The target was a DUF4351 domain-containing protein from Sporosarcina.

Target sequence: MTLADQWREEGLQKGIEKGKQIGKEEALAEVAANQLTERFGKLPVDIKDAIMRADSIALGLLLSNIFRYESVEDVWKYIQ

Starting nanobody, numbered sequentially along the chain: QVQLVESGGGLVQAGGTLKLSCAASGSTSGIYTMAWYRQAPGKQRELVASINSRDYTYYADSVKGRFTISKDNAENTLYLRMNSLKPEDTAVYYCKAGTAYGNDPVEYWGQGTQVTVSS

Predicted structure:
Amino acid sequence: MTLADQWREEGLQKGIEKGKQIGKEEALAEVAANQLTERFGKLPVDIKDAIMRADSIALGLLLSNIFRYESVEDVWKYIQ
Amino acid sequence: QVQLVESGGGLVQAGGTLKLSCAASGSTSGIYTMAWYRQAPGKQRELVASINSRDYTYYADSVKGRFTISKDNAENTLYLRMNSLKPEDTAVYYCKAGTAYGNDPVEYWGQGTQVTVSS
């Protein structure tokens, strides 16, 4: 096993882990957007954009508290 | 536990520039958002700017184009560069870090740094 082979393998593994994290965040964002749309109707553009930009921790908090929202603007408590 | 310490405040002439710093220490790996808030005498604390773990930023309308939020993850430090300062920017500026405990958001706040803008 050459040093170049080791670097190539490390680059592939890092790419797989990044892809898993991106996929997780995209799936959570889609679920959040769908649930908020179901409850409050069409999302304001700034809120939809903020959901798509949020990381998995913010999305988890947002979704875990969704039953407490009085309006779609309550999303900002978890993603700013 | 997260501890936040602000610095860089002071007295500056209108039109001037300041750079605020907020050093974070403790259990910083769980921080998903950091923000600057400000509170002028007799007013409610208001969001100035925030930045999340993906480097997306948000700004209050009153500071857009004049203020820039940034962070240095290696130094666990949050910054606010304030240009074109106005007397109405006079306030105590607070650093906030957002974390999670289970399903609950947990916020940590610094003690604040005074910014005074004279005409």

Every structure and every change in binding described here was predicted by computer, and none was measured at the bench.

We begin with Y32R, in CDR1, which was predicted to be severely damaging. The tyrosine had rested against I57, A58 and L61, a hydrophobic patch on a target helix. With arginine, no reliable complex emerged. Presumably a flexible, charged side chain was a poor substitute for an aromatic ring on that greasy surface.

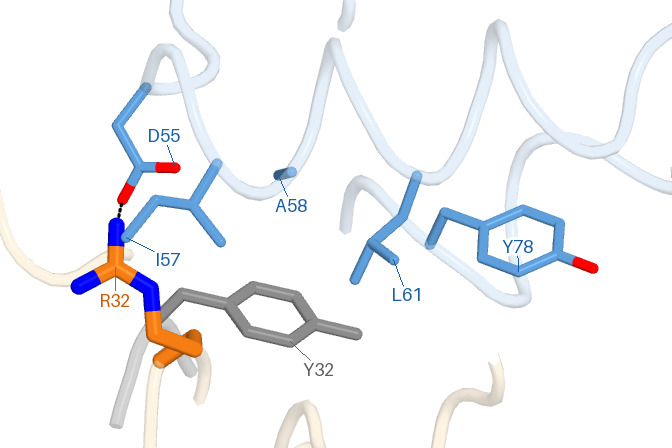
Y32R near target I57, A58 and L61, with the old side chain gray, the new one orange and target residues blue. Throughout, dashed lines are the polar contacts of just the one model drawn; the description keeps to bonds found in a majority of the models.

N103D, in CDR3, underperformed badly in silico and left the binding mode uncertain. The asparagine had packed against target S64 and hydrogen-bonded to it, while its backbone bonded to target N65. Aspartate is nearly the same shape, so its negative charge may have been the trouble, though these contacts did not show why.

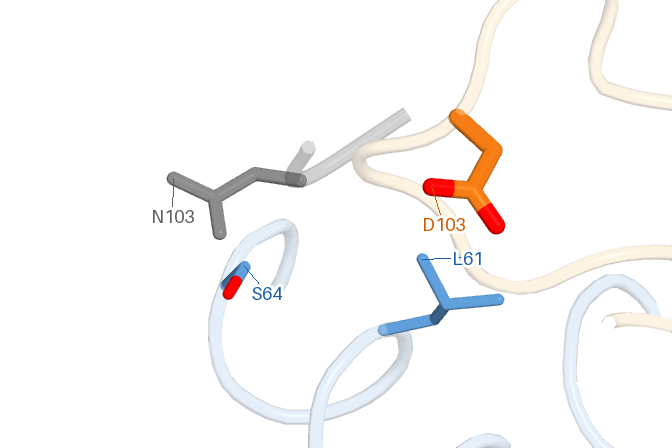
N103D, overlaid on the starting pose, beside target L61 and S64.

The triple mutant Y58D/A100V/P105L also fell far behind, with no dependable predicted pose. In CDR2, Y58 had leaned on target A50 and Q80. In CDR3, A100 and P105 had both met target L61, and P105 reached Y78 as well. Losing a ring or crowding L61 with larger side chains could each have hurt.

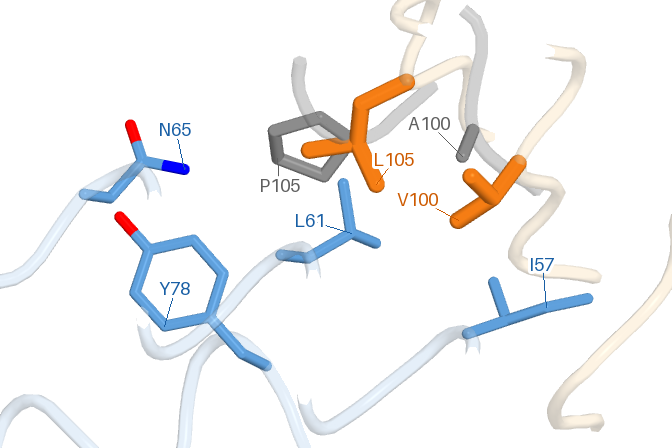
A100V and P105L, overlaid on the starting pose, near target L61 and Y78.

N103S/D104E was predicted to be tolerated, with no real gain, and was not kept. Serine gave up the contacts with target S64 but retained the backbone bond to N65. Binder position 104 only grazed target L61 with either acid. So the S64 hydrogen bond looked dispensable, and its loss alone seemed unlikely to explain the aspartate result.

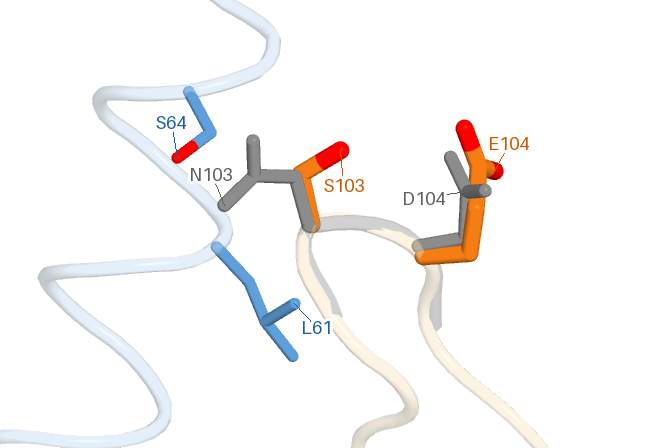
N103S and D104E beside target L61 and S64.

For Y32V/S53A/K96I, the prediction was heavy damage and no trustworthy complex. The mutant removed the ring from the target's hydrophobic patch, a CDR2 hydroxyl bonded to target D55, and a CDR3 lysine that brushed target Q80. Losing the tyrosine was a plausible cause, but the three effects could not be separated.

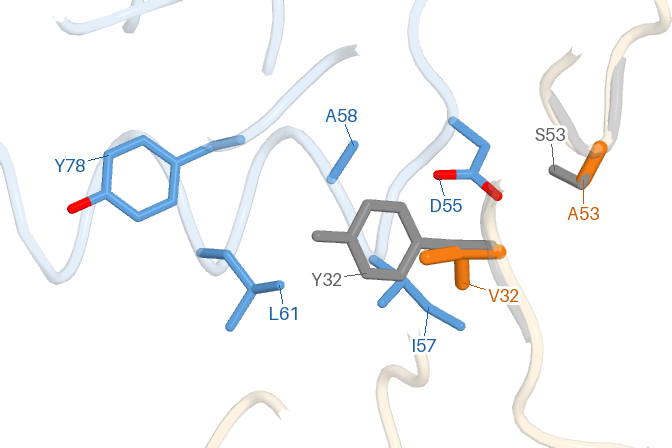
Y32V and S53A, overlaid on the starting pose, near target D55, I57, A58 and L61.

T33I/S53T/G98K outperformed the starting design in silico. In CDR1, T33 had hardly reached target Q80, whereas isoleucine packed against both I79 and Q80. Threonine at binder position 53 preserved the hydrogen bond to target D55 and added packing there. In CDR3, G98 had made no lasting contact, but lysine donated hydrogen bonds to the backbone of target K77 and Q80.

Binder P105 lost its contact with L61, yet the firmer hold on the target's C-terminal end may have outweighed that. With the credit shared among all three substitutions, this mutant became the template, the design on which further substitutions were made.

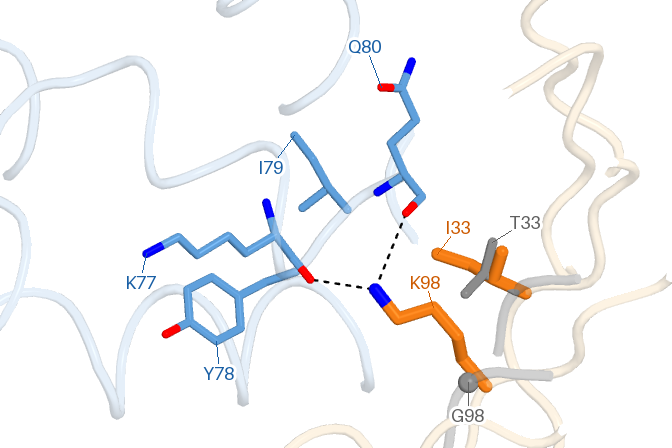
T33I and G98K beside target K77, Y78, I79 and Q80.

Y32I/I33V underperformed that template by a wide margin, and its predicted placement was unreliable. It took away the ring covering target I57, A58 and L61, and shortened the side chain against I79 and Q80. If position 32 was responsible, hydrophobicity alone was not enough there.

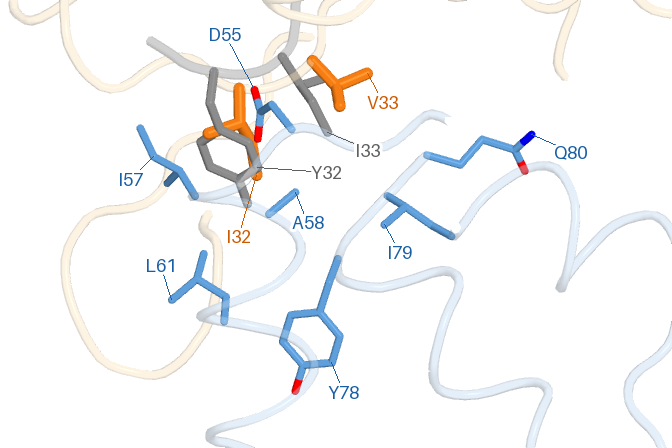
Y32I and I33V near target I57, A58, L61, I79 and Q80.

G30S/P105A was predicted to be advantageous and became the new template. Position 30, in CDR1, had no steady contact with the target as either residue. Proline had packed on target Y78, while alanine only skimmed L61, K77 and Y78. The contacts did not account for the gain, though altered loop flexibility might have contributed.

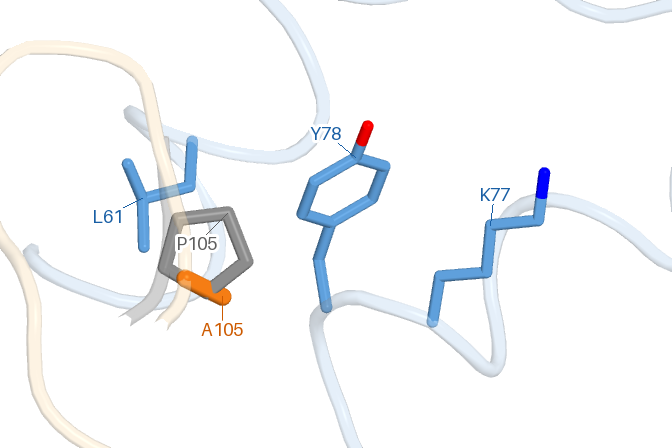
P105A beside target L61, K77 and Y78.

With N52Y/A100G, predicted binding suffered greatly, and no convincing pose was found. In CDR2, N52 had hydrogen-bonded to the backbone of target R53, and a bulky tyrosine may not have fitted that spot. Glycine, meanwhile, removed the methyl group with which binder A100 had met target L61. Either could have been responsible.

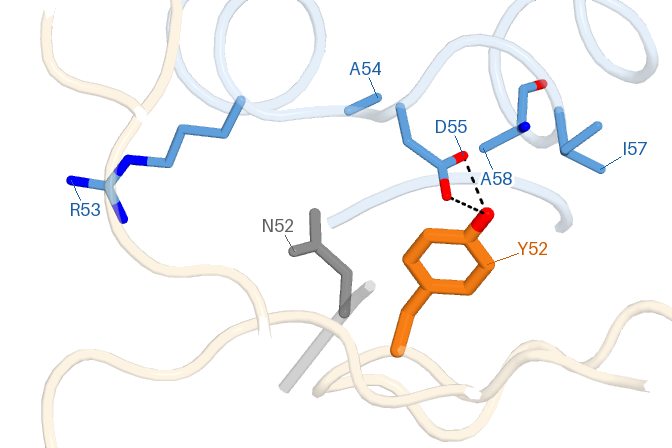
N52Y near target R53, A54 and D55.

E107D, in CDR3, outperformed the template in silico and was carried forward. Neither acid made sustained contact with the target. Elsewhere, binder K98 gained packing on target Q80, while binder N103 stopped packing on S64. The shorter side chain probably acted indirectly, perhaps by changing how the loop settled.

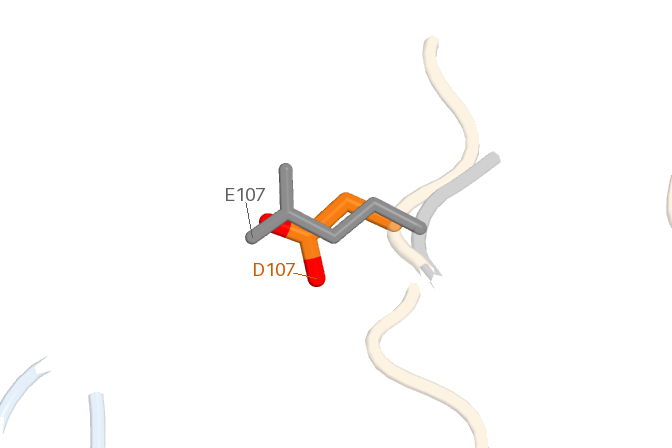
E107D, with no target residue close enough to be drawn.

Y56S, in CDR2, made essentially no difference to predicted binding, so the template stayed. The tyrosine had packed on target R53, which serine scarcely reached. Binder Y58 took up packing on that arginine, although binder T53 lost its packing on D55. The neighbouring ring may have compensated for the missing one.

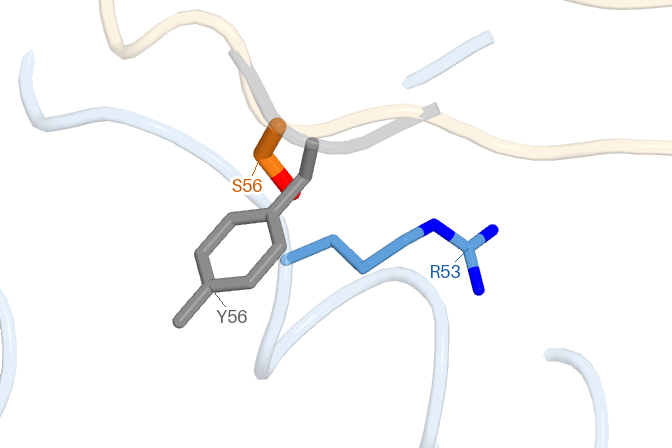
Y56S beside target R53.

T99A was neutral in silico and was not adopted. This CDR3 position had no persistent contact with the target before or after, so there was apparently little to lose or gain.

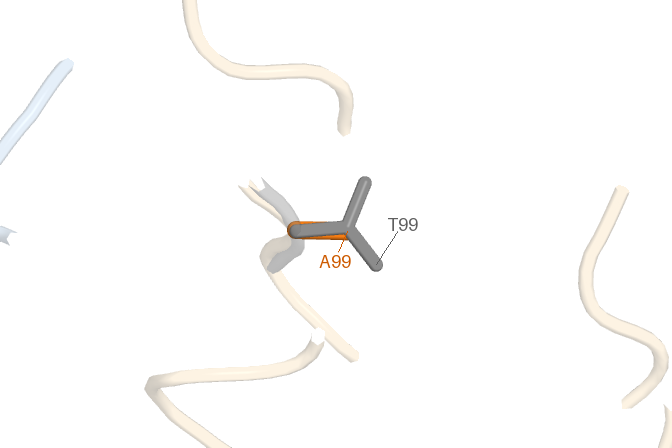
T99A, with no target residue near enough to be drawn.

N52T/K98R/G102D was predicted to be strongly damaging. Threonine lost the asparagine's bond to the backbone of target R53. Arginine kept the lysine's backbone bonds to target K77 and Q80, added one to W76, and shifted its packing from Q80 to K77. At binder position 102, a faint touch on target L61 vanished.

Other contacts slipped too: binder Y32 lost packing it had acquired on Y78, T53 lost packing on D55, and R54 lost its bond to the backbone of target A54. Whichever substitution was responsible, an extra hydrogen bond evidently did not offset the losses.

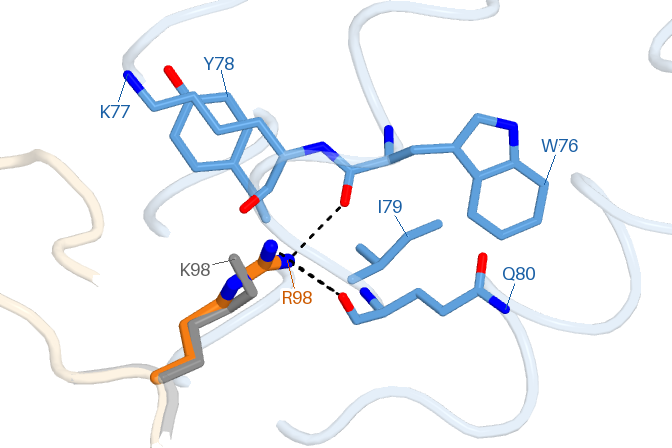
K98R beside target W76, K77 and Q80.

N52G/Y56K/N103R underperformed in silico. Glycine gave up the bond to the backbone of target R53, although the new lysine bonded there, maintained the packing on R53 and formed a salt bridge with target E25. R103 kept the backbone bond to N65 and packed on S64 and R68, but that put two positive charges close together.

Meanwhile, binder I33 came away from Q80, and binder R54 lost its packing on E25 and its bond to A54. Repulsion and these losses may have outweighed the gains, which included new contacts by binder T53 and Y58.

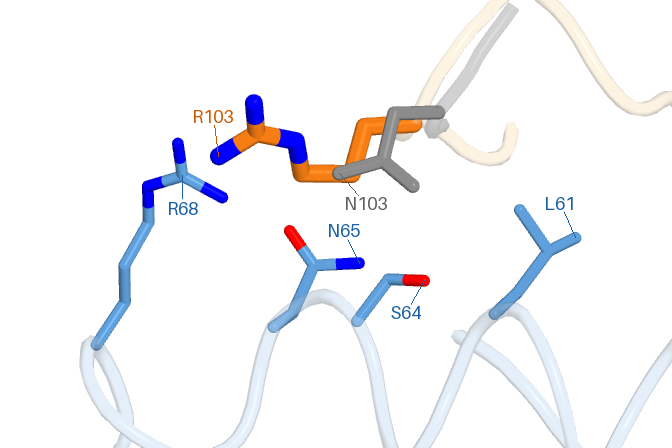
N103R beside target S64, N65 and R68.

R54K/A105E was likewise predicted to be damaging. In CDR2, lysine preserved the salt bridge with target E25 and the backbone bond to A54, but lost the one to M52. Arginine's broader head can donate hydrogen bonds in more directions, which may have mattered.

Glutamate added packing on target L61 to the contact with Y78 that alanine had by then settled into. However, binder Y32 lost its packing on Y78, and binder K96 and K98 both lost their bonds to the Q80 backbone. The larger, charged residue may have disturbed that corner, but neither substitution was tested alone.

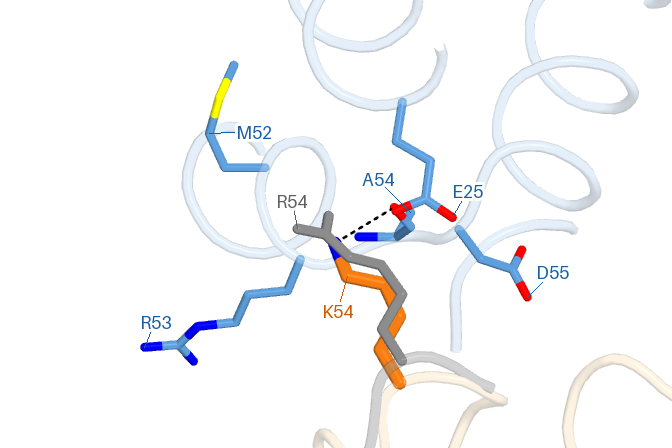
R54K beside target E25, M52, R53, A54 and D55.

Y32K/N52S fell far short of the template in silico, yielding no credible complex. The tyrosine had covered target I57, A58, L61 and Y78 and bonded to the Y78 backbone, while the asparagine had held the backbone of target R53. Removing both anchors together was probably too much.

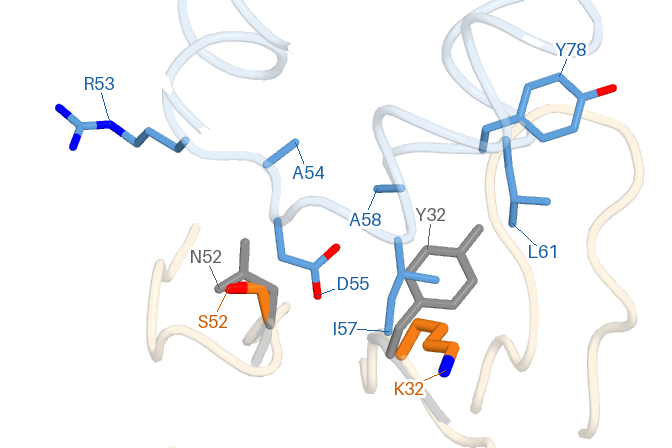
Y32K and N52S, overlaid on the template's pose, near target R53, I57, A58, L61 and Y78.

The best design overall therefore carried G30S/T33I/S53T/G98K/P105A/E107D. It far outperformed the starting nanobody in silico, and its interface was predicted with confidence.

Final sequence: QVQLVESGGGLVQAGGTLKLSCAASGSTSSIYIMAWYRQAPGKQRELVASINTRDYTYYADSVKGRFTISKDNAENTLYLRMNSLKPEDTAVYYCKAKTAYGNDAVDYWGQGTQVTVSS

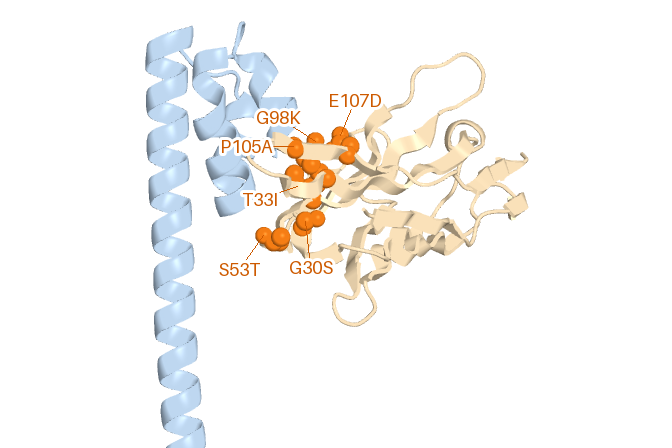
The final complex, with the target pale blue, the binder pale orange and the changed side chains as orange spheres.

So what did this target want? The predictions favored tyrosine at binder position 32, covering the target's hydrophobic patch. Every mutant with a charged or aliphatic residue there fared far worse, though only arginine was tested alone. In CDR2, they favored asparagine at 52 for the backbone of target R53, a small hydroxyl side chain at 53 for D55, and arginine at 54 for E25 and the nearby backbone, all on evidence from combined substitutions.

At the target's C-terminal end, the preferred design packed isoleucine 33 against I79 and Q80, bonded lysines 96 and 98 to the backbone, paired aspartate 104 with K77, and set a small alanine 105 against Y78. Away from the contacts, the predictions preferred aspartate at 107, while positions 56 and 99 tolerated smaller residues. They argued for a neutral polar residue at 103, against aspartate there in particular, and against trading these established anchors for additional contacts elsewhere.